# Side-chain replacements in a minibinder against UPF0235 protein UW94_C0013G0018

Target, from the Parcubacteria group: MKIIVHVKPRSSQAKVEQISDEEYKVWVRAVPEKGRANEEMQQLLADYFQIKRSAVRLVIGKTAREKLVEIIGK

Starting minibinder, 91 residues: MSEEQKREVDDLMSRMRSSRARRKSGKISAAQAYAEQLEILEELAEFVDRVGSEPGGADDPDYLEKRPAIVMLLREGAKLVDDMEEIEANQ

The two are predicted to dock like this:
């Protein structure tokens, strides 16, 4: 399953919200540098979908706020 | 968007069209086209992120105006990945 994730870095909250069938918003506390926001996003999505972090793959948008993410096994 | 930024988008879109045409004509393999098109989409995502002038992210009006186009391009990227996986599964 492939989803579009809008990441908001430097947030006071860490949470996931489904916007539509294939679109999610993820707030991370991490700064948007050196993959830290990406790592937190992957962990939050793994928790949200109740899967391993390794099952959350970043496909497009390594350094961008809009990302294409694959959820493996969904 | 500046004229230079418009040229950058035009160049990326031209590269996308060229990659798709070369796949259709058989000049590159499906795997080569997939890799090219993902790289172009990554460059486009980075470009749109740079056009947003505020460090706070999605609040920039220019960014919000462009977001539907970014989402559309990411949906095209998802279709590209699905198509490639389907081709490999059918081999």
């Amino acid at each position: 399953m492939k989803i579009i994730v809008h990441v908001k870095p430097r947030s006071s909250q860490a949470k996931v919200e489904q916007i539509s069938d294939e679109e999610y918003k993820v707030w991370v506390r991490a700064v948007p540098e050196k993959g830290r926001a990406n790592e937190e996003m992957q962990q939050l999505l793994a928790d949200y979908f109740q899967i391993k972090r390794s099952a959350v793959r970043l496909v497009i948008g390594k350094t961008a706020r809009e990302k294409l993410v694959e959820i493996i096994g969904k | 968007m500046s004229e230079e930024q418009k040229r950058e988008v035009d160049d990326l879109m031209s590269r996308m069209r060229s990659s798709r045409a070369r796949r259709k004509s058989g000049k590159i393999s499906a795997a080569q086209a997939y890799a090219e098109q993902l790289e172009i989409l990554e460059e486009l995502a980075e470009f749109v992120d740079r056009v947003g002038s505020e460090p706070g992210g999605a609040d920039d009006p220019d960014y919000l105006e462009k977001r539907p186009a970014i989402v559309m391009l990411l949906r095209e990227g998802a279709k590209l990945v699905d198509d490639m996986e389907e081709i490999e599964a059918n081999q």

The site centred on the target's strands, where I4, I60 and L68 offered a nonpolar surface bordered by K2, H6, E23 and E66, and extended to the loop from G61 to R65. In the starting model, binder helix 2 lay against target I60 and this loop, while helix 4 ran across the strands.

All structures were computed, and the outcomes reflect predictions about the interface, with no affinity measured. Each step was made on, and compared with, the best design so far.

## Step 1: R67K

The binder replacement R67K ranked worse and was dropped. Arginine had formed salt bridges with target E23 and E66, whereas the lysine variant could not be placed reliably. Keeping the positive charge was evidently not enough to preserve the starting arrangement.

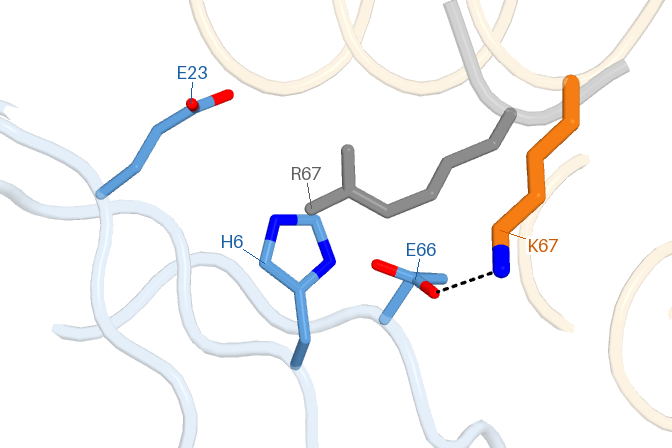
R67K near target H6, E23 and E66, with the old side chain gray, the new one orange and target residues blue. Only one of the repeated predictions is pictured each time, with dashes for its possible hydrogen bonds; the text counts only contacts that most of the models share.

## Step 2: E42Y

E42Y came out behind in the prediction and was discarded. The glutamate in helix 2 had rested against target I60, G61 and K62, hydrogen bonding to the backbone of the last two. A bulky ring may have fitted this loop poorly, but the variant's binding geometry was too uncertain to tell.

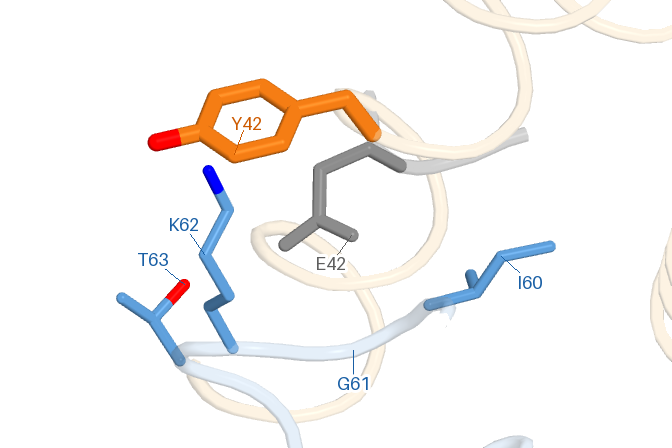
E42Y, superimposed on the earlier pose, with target I60, G61, K62 and T63.

## Step 3: L74D

L74D was predicted to destabilize the complex and was not kept. From helix 4, the leucine had nestled among target I4, I60, E66 and K67. Aspartate gave no dependable pose, plausibly because it put a charge on a largely nonpolar surface, beside an acidic residue.

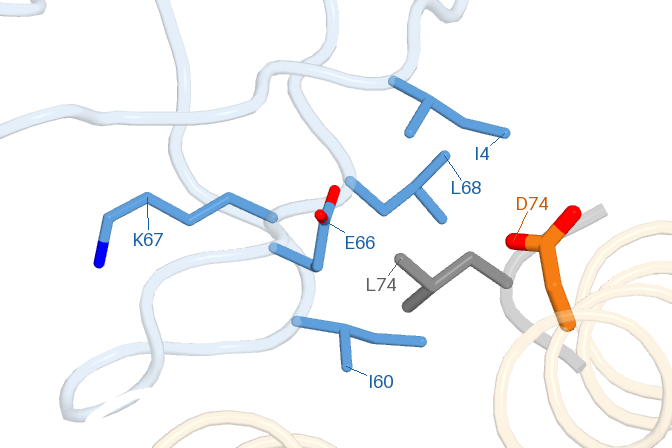
L74D, superimposed on the earlier pose, with target I4, I60, E66, K67 and L68.

## Step 4: D49K

With D49K, predicted affinity increased greatly, and the variant became the best design so far. The aspartate in helix 2 had touched target A64 and held R65 through hydrogen bonds and a salt bridge. Lysine only grazed target T63, but the interface rearranged around it. Binder L44 and V48 reached target I60, and binder G52 formed a backbone-to-backbone hydrogen bond with target R65, while binder E42 lost its bonds to the loop. The gain probably came from this new seating more than from any contact of the lysine.

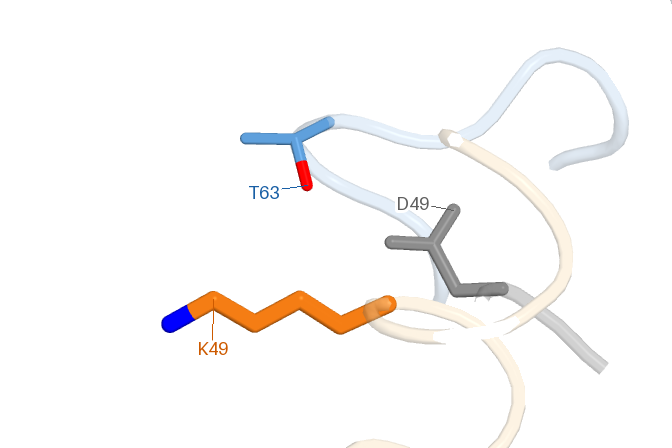
D49K beside target T63, with the old binder superimposed on the new pose.

## Step 5: R67E

R67E ranked better and was carried forward. By then the arginine in helix 4 had a salt bridge only with target E66. Glutamate lay against both H6 and E66 of the target, and binder S53 lost a hydrogen bond to target T63. The histidine contact may have helped, but the contacts did not readily explain a gain that brought two negative charges together.

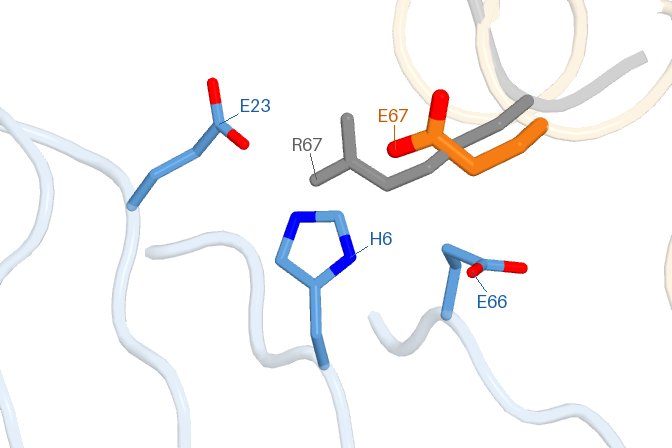
R67E with target H6, E23 and E66.

## Step 6: A78I

Predicted affinity decreased sharply with A78I, so alanine stayed. It had fitted against target K2 and L68, and the isoleucine variant had no trustworthy placement. A side chain that branches next to the backbone may have been hard to accommodate where helix 4 approached the strands.

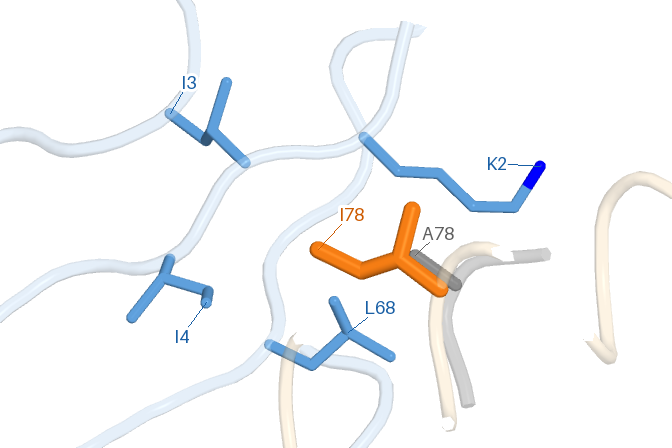
A78I with target K2, I3, I4 and L68.

## Step 7: L44E/V71L

The pair L44E/V71L ranked worse and was set aside. Binder position 44 still touched target I60, now with a charged side chain. Binder L71 made fuller contact with target I4, H6 and E66 than valine had, while binder I70 left target E66. A carboxylate beside I60 or crowding under helix 4 could have been responsible, as neither replacement was tested alone.

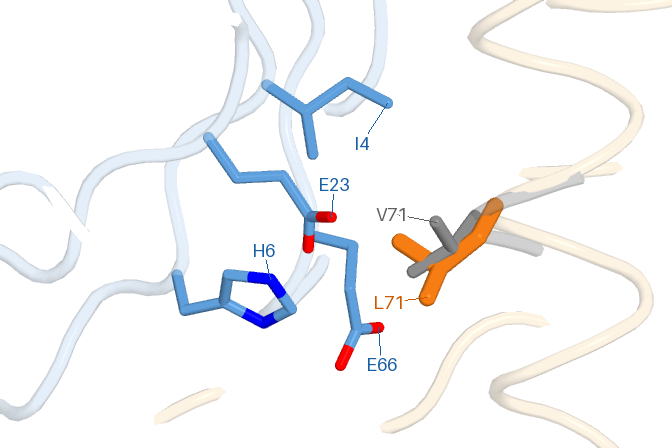
V71L with target I4, H6, E23 and E66.

## Step 8: K49D/E54L

K49D/E54L was predicted to stabilize the complex and became the best design so far. The restored aspartate took a new role, lying against target G61 and hydrogen bonding to the backbone of K62 and T63 and to the T63 side chain. In helix 3, binder E54 had made a hydrogen bond from its backbone to target R65. Leucine instead contacted target P9, P32, A64 and R65, and its backbone bonded to that of T63. A carboxylate suits exposed loop amides and leucine suits proline rings, so either replacement could have contributed.

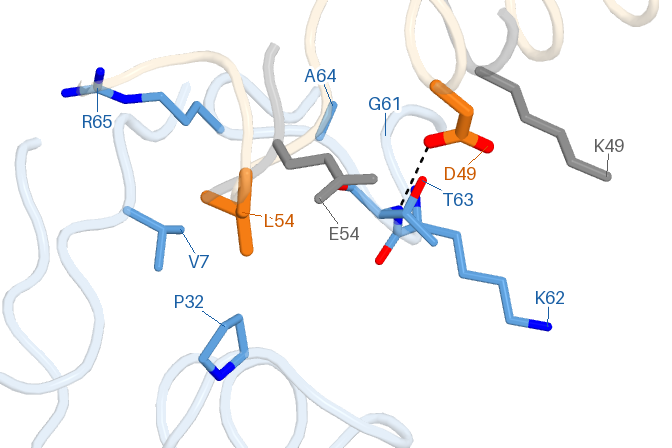
K49D/E54L with target V7, P32 and the loop from G61 to R65.

## Step 9: G77I

G77I came out far behind in the prediction and was dropped. The glycine in helix 4 had scarcely reached target L68. Isoleucine met both L68 and I60, but binder L41 and L44 lost their hold on I60, and binder E67 lost a hydrogen bond it had by then formed with target H6. The added bulk seemed to displace existing packing.

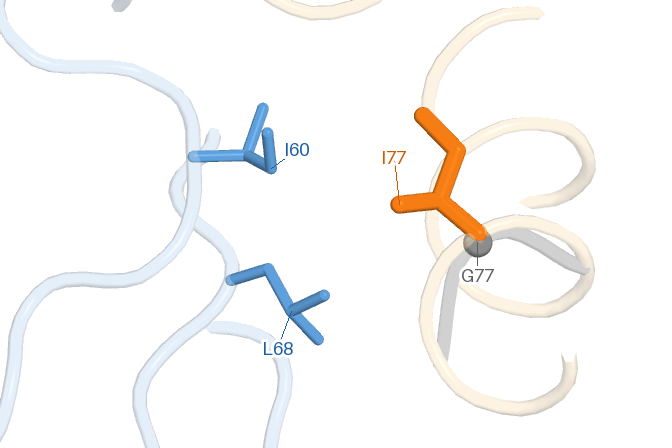
G77I with target I60 and L68.

## Step 10: V48I/L74V

Together, V48I/L74V ranked far worse, and neither was kept. Binder position 48 remained on target I60. The shorter V74 kept target I4 and gained L68 but no longer reached I60, E66 or K67, and helix 4 also lost packing against target H6 and K2. Shortening residue 74 was a likely cause, although the effect of V48I could not be separated.

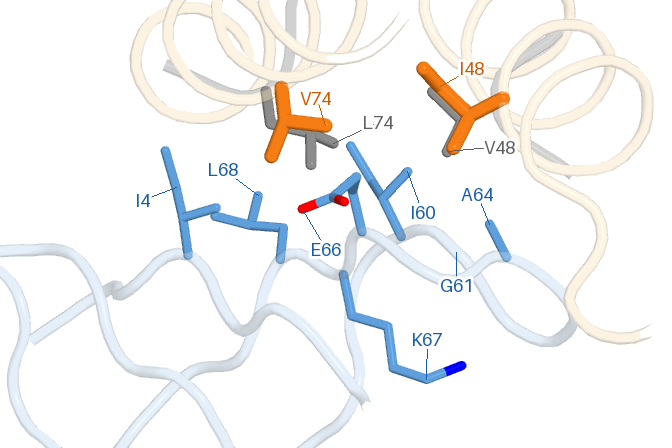
V48I/L74V with target residues including I4, I60, E66, K67 and L68.

## Step 11: L74Y

L74Y was predicted to destabilize the complex strongly and was discarded. Tyrosine retained all of the leucine's partners, added target L68 and hydrogen bonded to the backbone of target E66, while binder D49 lost its packing against target G61. These contacts did not account for so large a loss, though the ring may have been too big for the space.

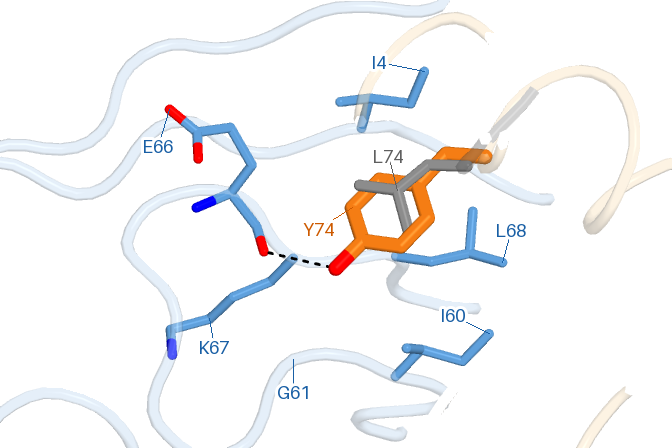
L74Y with target I4, I60, G61, E66, K67 and L68.

## Step 12: L74F

With L74F, predicted affinity decreased greatly, and leucine was retained. Phenylalanine touched target I4, I60, E66 and K67, as leucine had, plus L68. Since it lacks tyrosine's hydroxyl, the shared aromatic shape was the more plausible problem. Touching more of the target did not mean fitting it better.

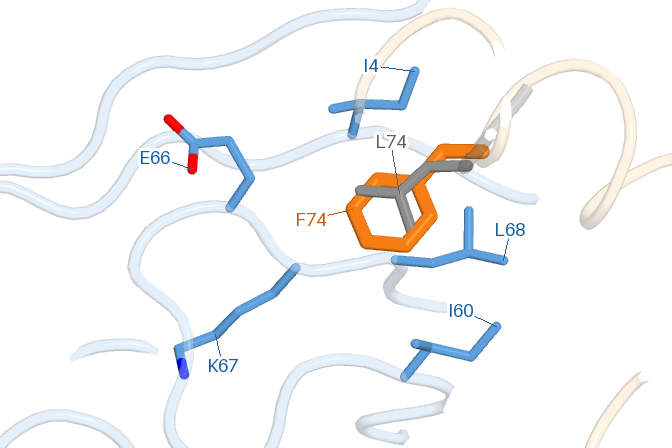
L74F with target I4, I60, E66, K67 and L68.

## Step 13: A35E/L54E

A35E/L54E ranked about level with the best design so far and was not adopted. Position 35 in helix 2 had no consistent target contact in either form. E54 gave up the leucine's contacts with target P9, P32 and the loop, while binder S53 settled against target T63 and binder V71 against target I4. L54 therefore appeared dispensable, unless these shifts or A35E compensated for its loss.

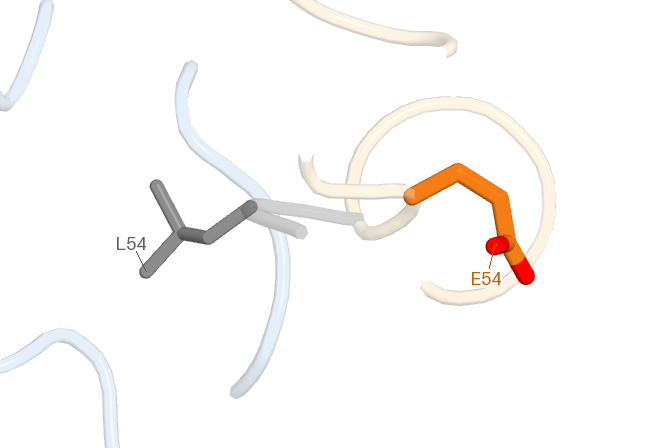
L54E, with the old binder superimposed on the new pose and no target residue near enough to draw.

## Step 14: E67K

E67K left predicted affinity essentially unchanged, and glutamate stayed. Lysine lost the hydrogen bond to target H6 and lay against E66, exchanging a like-charge approach to target E66 for one to target K8. Taken with steps 1 and 5, this suggested that the effect of position 67 depended on the surrounding interface and followed no simple charge rule.

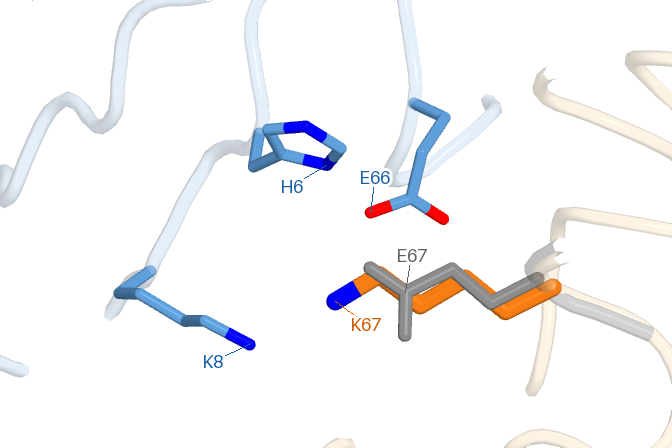
E67K with target H6, K8 and E66.

## Step 15: D82Q

D82Q came out about even in the prediction and was not carried forward. A salt bridge from helix 4 to target K2 became a hydrogen bond. A neutral polar partner seemed sufficient, perhaps because binder E85 offered that lysine another negative charge.

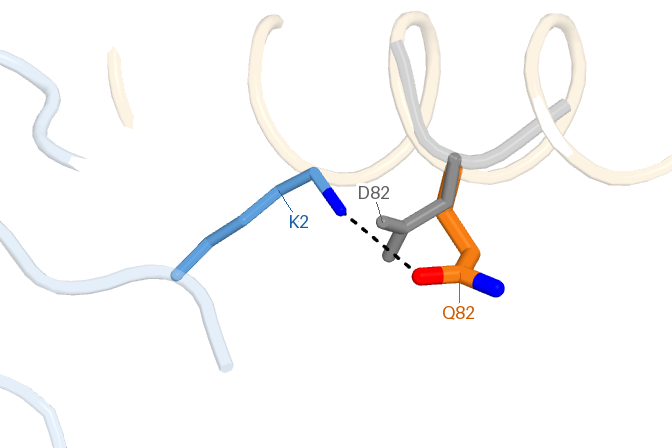
D82Q with target K2.

## Step 16: E88R

The ranking hardly moved with E88R, so glutamate remained. Neither side chain, near the binder's C terminus in helix 4, made lasting contact with the target, which probably explained why the charge reversal was tolerated.

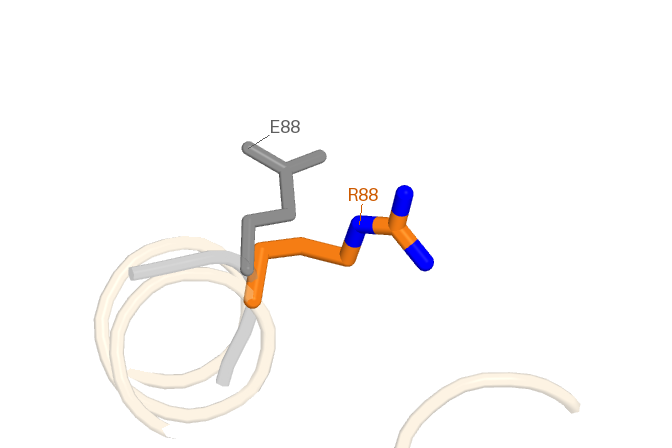
E88R, with no target residue near enough to draw.

## Step 17: A78K

A78K was predicted neither to stabilize nor to destabilize the complex appreciably, and alanine was kept. Lysine preserved the contacts with target K2 and L68 and added a salt bridge to target E22. Unlike isoleucine, its flexible, unbranched chain could presumably bend out of the interface, so shape appeared to matter more here than length.

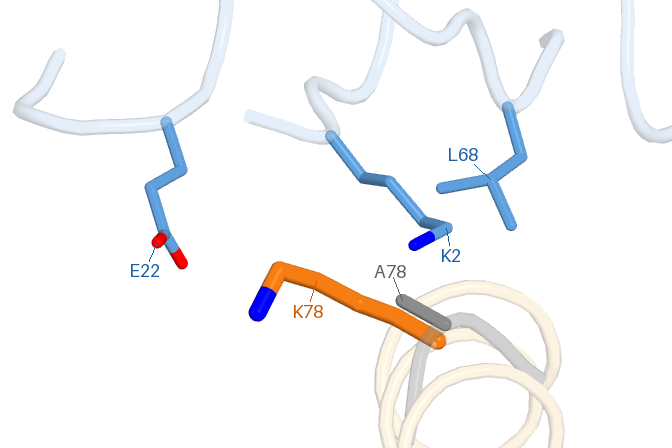
A78K with target K2, E22 and L68.

## Step 18: S53M/A58L

S53M/A58L ranked much the same and was not retained. At binder loop position 53, methionine only brushed target T63, A64 and R65, as serine had. In helix 3, L58 lost the alanine's marginal contact with target R65. Neither larger side chain appeared to find a surface to cover.

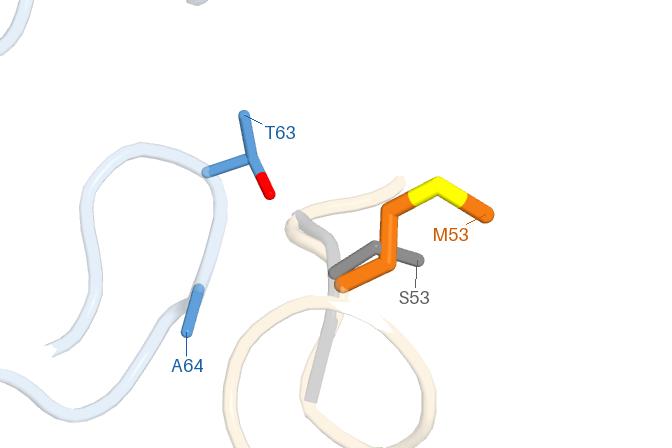
S53M with target T63 and A64.

## The design carrying E54L/R67E

Best design overall: MSEEQKREVDDLMSRMRSSRARRKSGKISAAQAYAEQLEILEELAEFVDRVGSLPGGADDPDYLEKEPAIVMLLREGAKLVDDMEEIEANQ

This design ranked far better than the start, and its interface was predicted with confidence. It arose through steps 4, 5 and 8, but because position 49 returned to aspartate, its only net replacements were E54L/R67E.

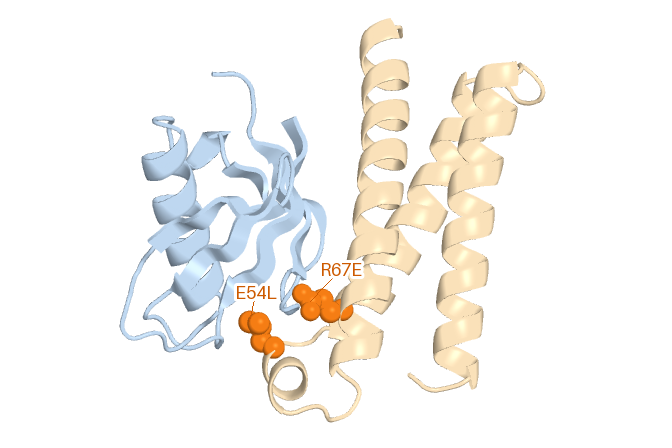
The final complex, with the target pale blue, the binder pale orange and the side chains changed by E54L/R67E as orange spheres.

## What the predictions favored

The predictions favored a closely fitted aliphatic core, with binder L41, L44 and V48 around target I60, and binder L74 reaching both I4 and I60. Leucine ranked above aspartate and both aromatic residues tried at position 74, and above valine in a paired replacement. Nearby, glycine was preferred to isoleucine at 77, and position 78 accepted unbranched alanine or lysine.

Polar groups bordered this core. In the best design, the carboxylate of binder D49 bonded to the target loop at K62 and T63, supported by backbone hydrogen bonds from binder G52 and L54. The nonpolar side chain of L54 covered target P9 and P32 but was not shown to be necessary. Binder Y63, E67 and R75 paired with target E66, H6 and E23, respectively, although lysine served about equally at 67 in that setting. Binder D82 and E85 engaged target K2, with glutamine tolerated at 82.

The predictions argued against charge or aromatic bulk at binder position 74, isoleucine at 77 or 78, tyrosine at 42 in the starting arrangement and, less certainly, an acid at 44. They favored preserving the fit around target I4, I60 and L68 over adding contacts with larger side chains.